User: The target is a calcium-binding protein from Cyanophyceae: MAIYSGTSGSDVLYGSSFNDSIYGFGGSDSLYGFGGGDYLDGYGGGTEYDDLFGGTGSDTFVLGDSVFGVSYLGLGYATIKDWNASEDYIQVFNGFGQYRLSYEYWEGSSLLDTAIYYNNDLIGVVQDTTNVSISRDFLFV

The starting nanobody is: QLQLVESGGGLVQAGGSMRLSCAASRNIDLVKMGWHRQAPGKQRELVAKIFEDWNEGADSVKGRFTISRDNTKNTVYLQMNSLKVEDTAVYYCAAKEGGGTGSYWGQGTQVTVSS

Predicted starting complex, target first:
């Protein structure tokens, strides 16, 4: 189990085959969890476009936390590149607003994506799948 | 372990100003920092957050509160201006470290705004 931290600039971060925690912080980052159950948090503030690749294992993609609240408000968003509905989770902040899913094209192939909105603000995109459910897949913190 | 200690709270009249301090037990470079508050009978809410040179206040405080930091002192500040009775709450400093999976919280400091 290891912890990887980026900088205030755009970074590419590579985890290991073990359970890792990967923090991109500022800038538009690419986070690769690879094997193991990984915690992937690209957001550091401001406008960011982060790419999150969990790899194998049960991974948690972070769109909010208990300190910062909702991540990616405004223009930026995270893209979850390799969602596995049977084992992955999306961590969101339990704020007073509402989360909703919409099936739209944003990223990747011609397949529809799942867009994640907080109060009509796009905060995340799950690429090339509509197999995302708030009740099954969201971890509210 | 990262320890956070808030100070600077107290009694203030509506319209007044107050500055809160959050002293961290070690370096806060690349640490997400935020101020939260909890009024009696209400859920805890974020009021301001800071990371590196970026910061933002919550809509509920609409430009009246400013968060800043001094890394040479490992300290985060919350400047509260134009205080209203509804700002009465316990104010907590919180941190999320890039090297950890959890968050760290101070014990809180009471702010009471009298009319």
């Amino acid at each position: 189990m290891a912890i990887y931290s980026g900088t205030s600039g755009s970074d590419v971060l590579y985890g290991s085959s073990f359970n890792d925690s990967i923090y991109g912080f500022g800038g538009s980052d690419s986070l690769y969890g690879f094997g193991g159950g990984d915690y992937l948090d690209g957001y550091g503030g401001g406008t960011e476009y982060d790419d999150l690749f969990g790899g194998t294992g049960s991974d948690t993609f972070v769109l909010g936390d208990s300190v910062f609240g909702v991540s990616y408000l405004g223009l930026g968003y995270a893209t979850i590149k390799d969602w596995n509905a049977s084992e992955d989770y999306i961590q969101v902040f339990n704020g007073f607003g509402q989360y909703r899913l919409s099936y739209e094209y944003w990223e990747g192939s011609s397949l529809l994506d799942t867009a994640i909105y907080y109060n009509n603000d796009l905060i995340g995109v799950v690429q090339d799948t509509t197999n995302v459910s708030i009740s099954r897949d969201f971890l509210f913190v | 372990q990262l320890q956070l200690v808030e100070s600077g709270g107290g009694l203030v009249q509506a319209g007044g100003s107050m500055r809160l301090s959050c002293a961290a037990s070690r370096n806060i470079d690349l640490v997400k920092m935020g101020w939260h508050r909890q009024a009696p009978g209400k859920q805890r809410e974020l009021v301001a957050k800071i990371f590196e040179d970026w910061n933002e206040g919550a809509d509920s405080v609409k430009g009246r509160f400013t968060i800043s930091r001094d890394n040479t002192k490992n300290t985060v500040y919350l400047q509260m201006n134009s205080l209203k009775v509804e700002d009465t709450a316990v104010y907590y400093c919180a941190a999320k470290e890039g090297g950890g999976t959890g968050s760290y919280w101070g014990q809180g400091t009471q702010v009471t705004v009298s009319s």

How does it sit?

Expert: Every structure and outcome here is computed, with no experimental support. Numbering runs sequentially along each chain, without an antibody scheme.

The target's loop residue Phe68 is surrounded by nanobody Lys32, Leu46, Lys49, Phe51 and Trp54, while target Val67 meets nanobody His36, Ala94 and Lys96. Lys32 also forms salt bridges with target Asp41 and Asp65.

User: What happens with tyrosine in place of the nanobody's Gly34 and asparagine in place of Trp54?

Expert: Gly34 grazes target Val67; Trp54 rests against target Gly45 and Phe68. The mutant is predicted to be strongly deleterious. No reliable pose emerges, so crowding at 34 and lost aromatic packing are only possibilities.

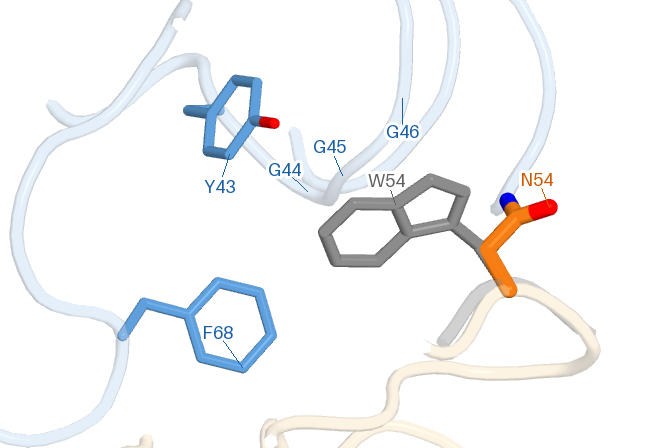
Asparagine (orange) in place of Trp54 (gray), overlaid on the earlier pose near target Gly45 and Phe68 (blue). In every panel, a dashed line is a polar contact in that particular model; a bond that most other predictions lack is treated as absent in the text.

User: Threonine in place of Trp54, and arginine in place of Gly99?

Expert: Trp54 covers target Gly45 and Phe68; Gly99, in CDR3, brushes target Tyr23. This is predicted to be strongly deleterious, with no dependable placement. Losing the ring or adding bulk could be responsible.

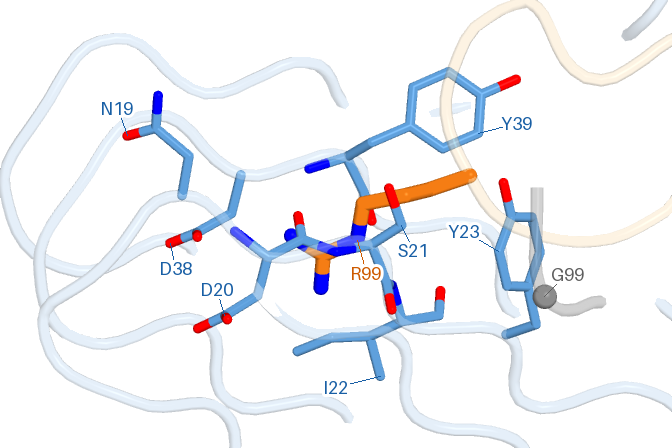
Arginine in place of Gly99, overlaid near target Tyr23 and Tyr39.

User: Methionine in place of Leu30, and leucine in place of Phe51?

Expert: Both original residues touch target Phe25, and Phe51 also meets target Phe68. The pair is predicted to be neutral. Those contacts persist, and methionine adds target Ile3 and Ser5, suggesting that other hydrophobic shapes fit here.

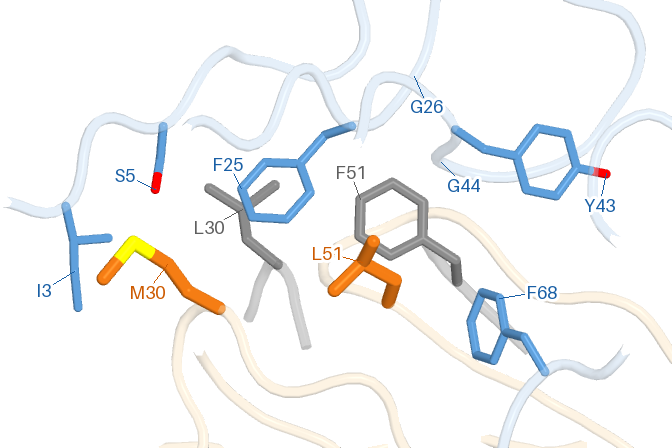
Methionine and leucine in place of Leu30 and Phe51, near target Ile3, Phe25 and Phe68.

User: Threonine in place of Lys49, and arginine in place of Thr101?

Expert: Lys49 lies against target Phe68 and hydrogen-bonds to its backbone; Thr101 has no lasting partner. The mutant is predicted to be deleterious. Its pose is uncertain, though threonine may be too short to keep that bond.

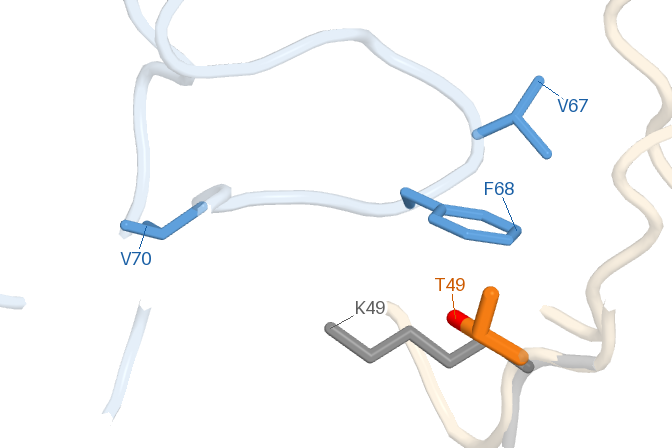
Threonine in place of Lys49, overlaid near target Phe68.

User: Arginine in place of Lys32, and isoleucine in place of Lys96?

Expert: Lys32 pairs with target Asp41 and Asp65; Lys96 leans on target Val67. The change is predicted to be neutral. Arginine keeps both salt bridges and isoleucine adds target Asp65, so charge pairing and packing seem preserved.

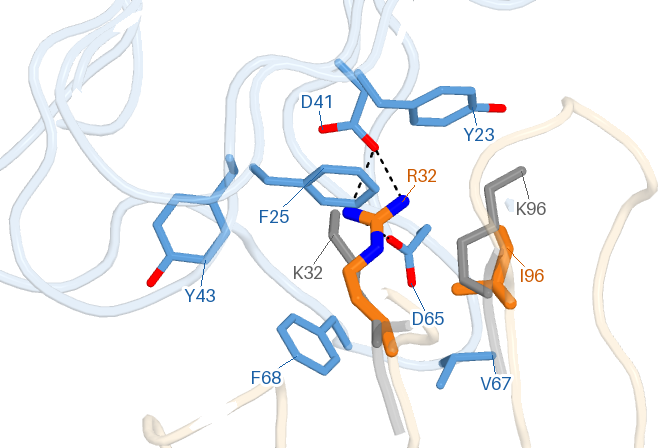
Arginine and isoleucine in place of Lys32 and Lys96, near target Asp41, Asp65 and Val67.

User: Histidine in place of Glu52, and isoleucine in place of Gly99?

Expert: Glu52 skims target Ser8, and Gly99 target Tyr23. This is predicted to be deleterious. No convincing pose results; CDR3 may need glycine's flexibility, but neither substitution is isolated.

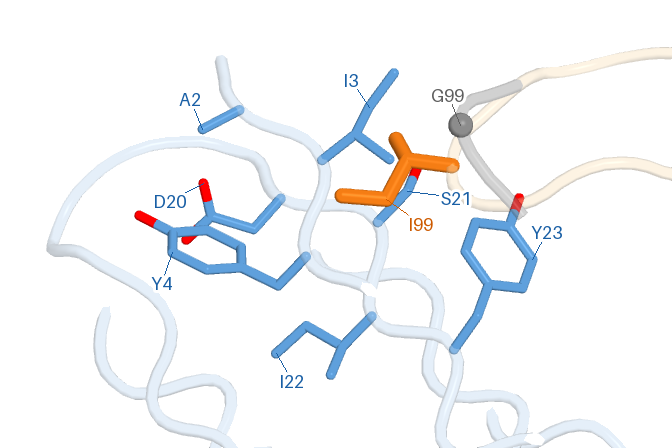
Isoleucine in place of Gly99, overlaid near target Ile3 and Tyr23.

User: Asparagine in place of Trp54, and tryptophan in place of Ala94?

Expert: Trp54 contacts target Gly45 and Phe68; Ala94 sits against target Val67. The mutant is predicted to be strongly deleterious and cannot be placed reliably. It may strip packing from one site while overfilling another. The starting design remains the running best.

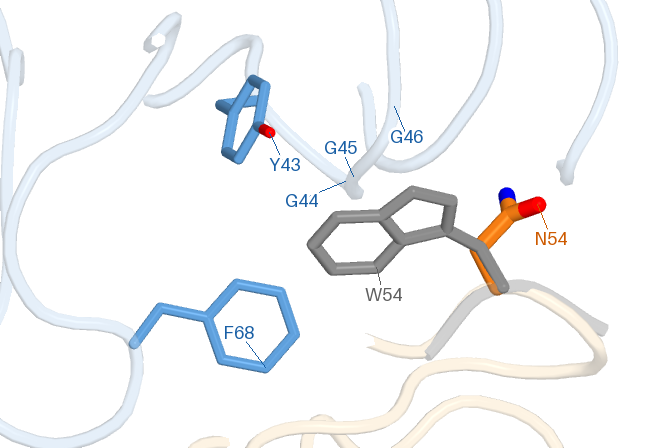
Asparagine in place of Trp54, overlaid near target Gly45 and Phe68.

User: Tyrosine in place of Trp54, and leucine in place of Lys96?

Expert: Trp54 meets target Gly45 and Phe68, and Lys96 target Val67. The pair is predicted to be beneficial and becomes the running best. Tyrosine lies along target Gly45 and Gly46, hydrogen-bonding to the latter's backbone, while leucine touches target Asp65 and Val67. Glycines leave their backbone accessible, which plausibly suits a flat ring bearing a hydroxyl, and leucine may better match the nonpolar valine.

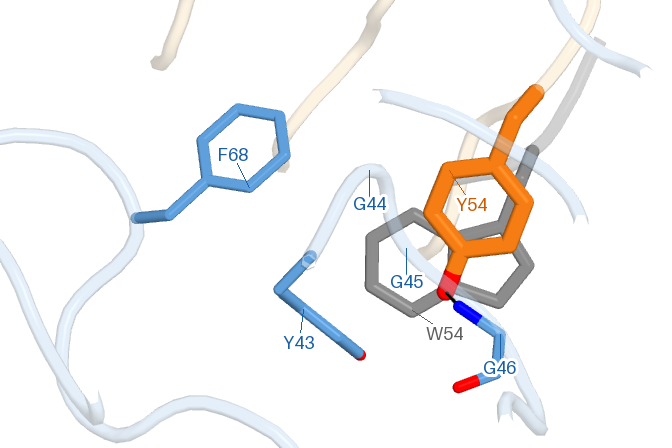
Tyrosine in place of Trp54, near target Gly45 and Gly46.

User: From there, arginine in place of both Lys32 and Thr101?

Expert: Lys32 bridges the two target aspartates and now bonds to target Tyr43's backbone; Thr101 has no steady contact. This is predicted to be deleterious. The contacts stay the same and do not explain it.

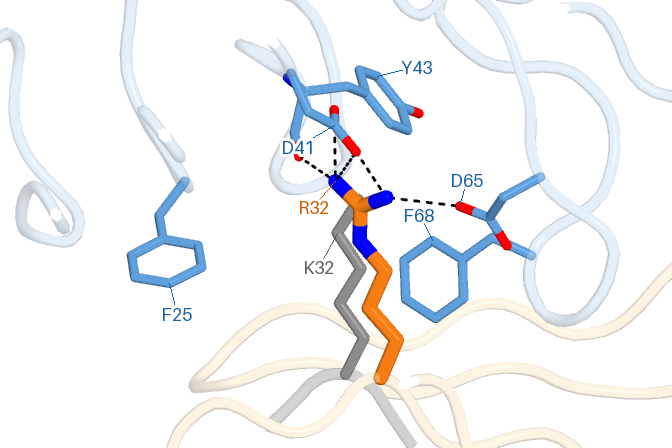
Arginine in place of Lys32, near target Asp41, Tyr43 and Asp65.

User: Tyrosine in place of Lys32, and methionine in place of Lys49?

Expert: Both lysines flank target Phe68, and Lys32 holds the salt bridges. The mutant is predicted to be strongly deleterious, without a trustworthy pose. Removing positive charge beside the target aspartates is a likely cause.

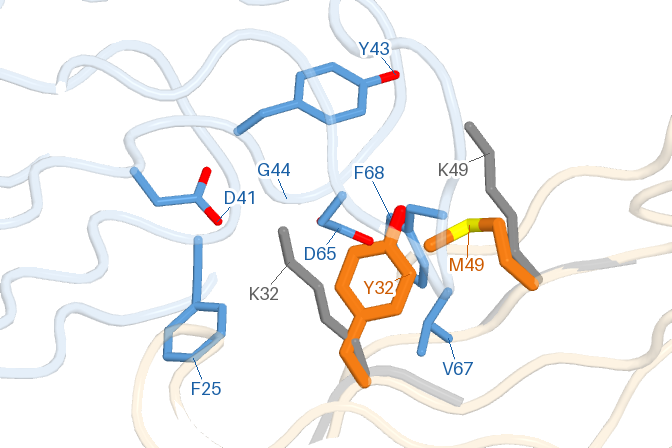
Tyrosine and methionine in place of Lys32 and Lys49, overlaid near target Asp41, Asp65 and Phe68.

User: Isoleucine in place of both Tyr54 and Leu96?

Expert: Tyr54 engages target Gly45 and Gly46; Leu96 meets target Asp65 and Val67. The change is predicted to be deleterious. Position 96 keeps its partners, but 54 loses Gly46 and the hydrogen bond, which may account for the decline.

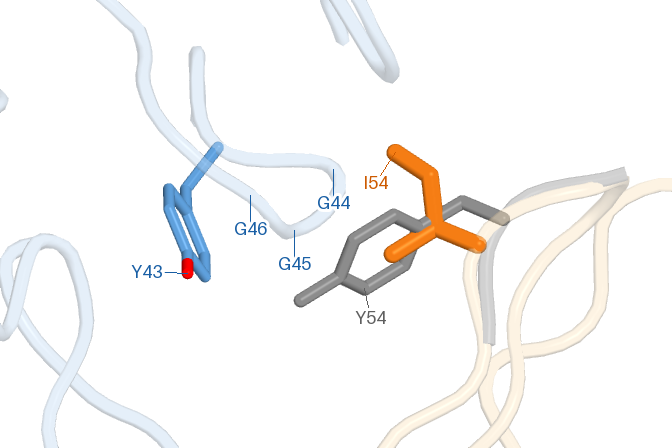
Isoleucine in place of Tyr54, near target Gly45 and Gly46.

User: Isoleucine in place of Phe51, and phenylalanine in place of Tyr54?

Expert: Phe51 touches target Phe25 and Phe68; Tyr54 bonds to target Gly46. This is predicted to be deleterious. Isoleucine retains both partners, while phenylalanine loses Gly46. That suggests the hydroxyl matters, although isoleucine may contribute.

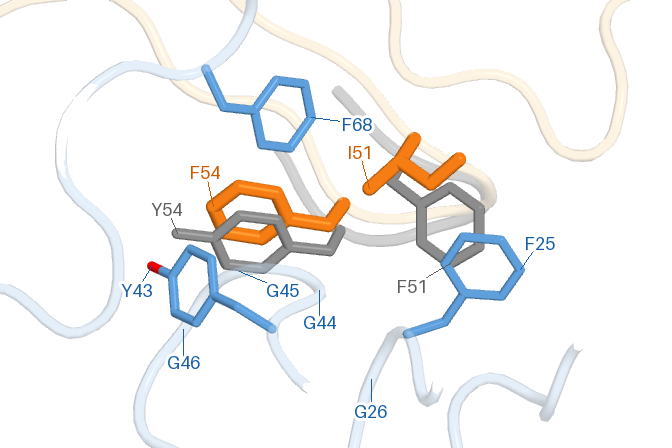
Isoleucine and phenylalanine in place of Phe51 and Tyr54, near target Phe25, Gly46 and Phe68.

User: Leucine in place of Ile50, and tyrosine in place of Phe51?

Expert: Ile50 just reaches target Phe68; Phe51 contacts it and target Phe25. The mutant is predicted to be neutral. Leucine stays peripheral and tyrosine adds target Gly44, so the hydroxyl appears tolerated.

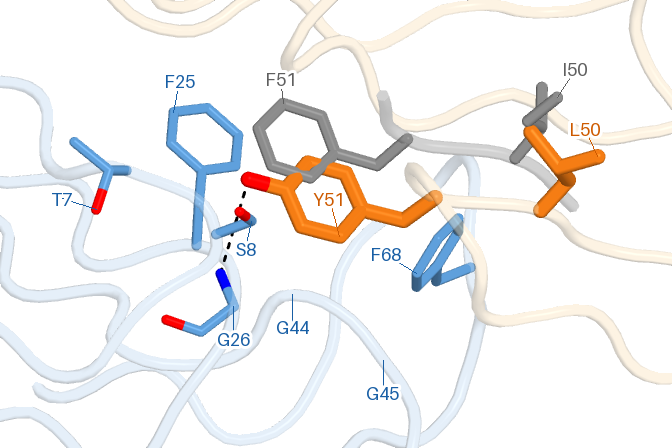
Leucine and tyrosine in place of Ile50 and Phe51, near target Phe25, Gly44 and Phe68.

User: Valine in place of Met33, and isoleucine in place of Phe51?

Expert: Met33 grazes target Val67 and Phe68; Phe51 rests on target Phe25 and Phe68. The pair is predicted to be deleterious. New contacts, including isoleucine with target Gly44 and nanobody Val31 with target Tyr23 and Phe25, do not explain this. Both replacements branch near the backbone and might fit the nanobody poorly.

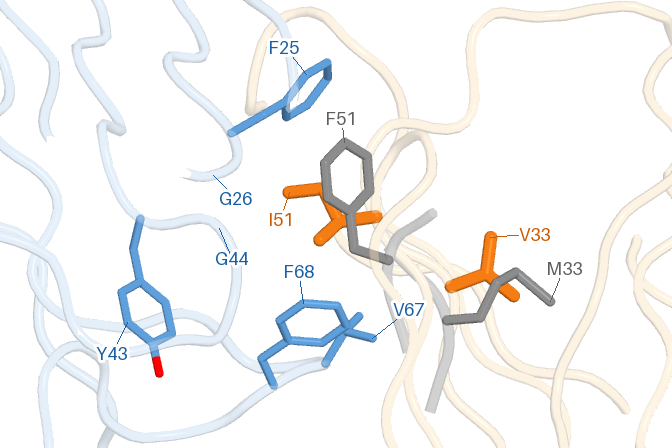
Valine and isoleucine in place of Met33 and Phe51, near target Phe25, Val67 and Phe68.

User: Leucine in place of Phe51, and arginine in place of Thr101?

Expert: Phe51 meets target Phe25 and Phe68; Thr101 still lacks a partner. This is predicted to be beneficial, and both join the running best. Leucine adds target Gly44, arginine lies against target Tyr39, and nanobody Tyr54 reaches target Phe68. The broader packing may depend on context, since neither substitution gave a gain in earlier pairings.

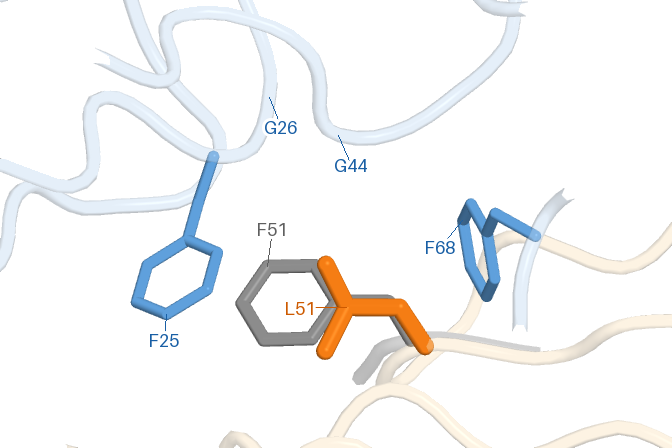
Leucine in place of Phe51, near target Phe25, Gly44 and Phe68.

User: Threonine in place of Asn55, and leucine in place of Gly98?

Expert: Asn55 makes no lasting target contact; Gly98 brushes target Ile3. The mutant is predicted to be beneficial and becomes the running best. Leucine settles on target Tyr23, while threonine remains unengaged. Nanobody Arg101 hydrogen-bonds to target Thr60, and Tyr54 leaves target Phe68 but regains its Gly46 bond. Covering the exposed ring of Tyr23 plausibly helps, though threonine could act indirectly.

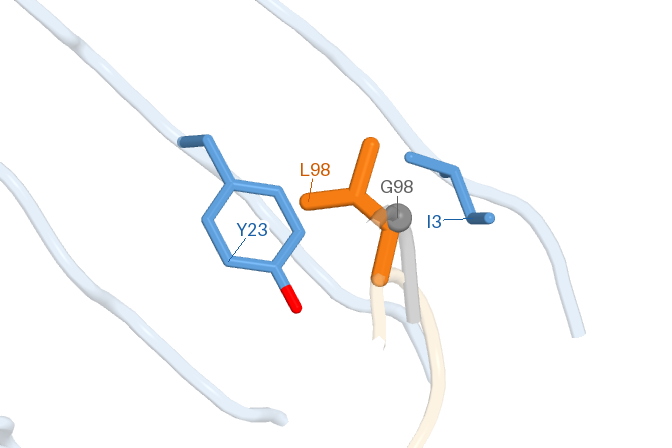
Leucine in place of Gly98, near target Ile3 and Tyr23.

User: Arginine in place of Lys32, and alanine in place of Ser103?

Expert: Lys32 pairs with the target aspartates; Ser103 hydrogen-bonds to target Ser66. This is predicted to be deleterious. Arginine keeps lysine's partners, but the bonds to target Ser66 and Thr60 disappear, perhaps outweighing nanobody Leu98's new contacts with target Ile3 and Phe25.

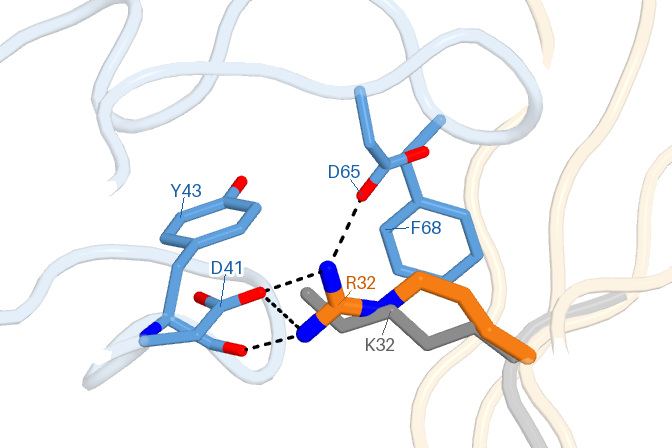
Arginine in place of Lys32, near target Asp41 and Asp65.

User: Which design is best overall, and what does this target want?

Expert: The best carries Leu51, Tyr54, Thr55, Leu96, Leu98 and Arg101. Its interface is confidently modelled and predicted to be far better than the starting one: QLQLVESGGGLVQAGGSMRLSCAASRNIDLVKMGWHRQAPGKQRELVAKILEDYTEGADSVKGRFTISRDNTKNTVYLQMNSLKVEDTAVYYCAALELGGRGSYWGQGTQVTVSS

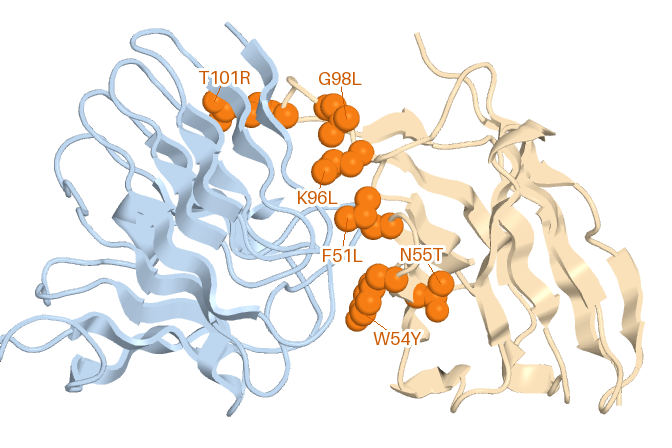
The final complex, with the target pale blue, the nanobody pale orange and substituted side chains as orange spheres.

Substitutions come in pairs, so individual preferences are inferences. The predictions favor a positive charge at nanobody position 32, preferably lysine, against target Asp41 and Asp65. Around target Val67 and Phe68, they favor keeping nanobody His36, Leu46, Lys49 and a small Ala94, with leucines at 51 and 96. They also favor tyrosine at 54 along the target's glycine loop, leucine at 98 on target Tyr23, arginine at 101 by target Tyr39 and Thr60, and serine at 103 for target Ser66.

They disfavor mutants that remove the charge at 32, lose the ring or hydroxyl at 54, put isoleucine at 51, or add bulk at 34, 94 or 99.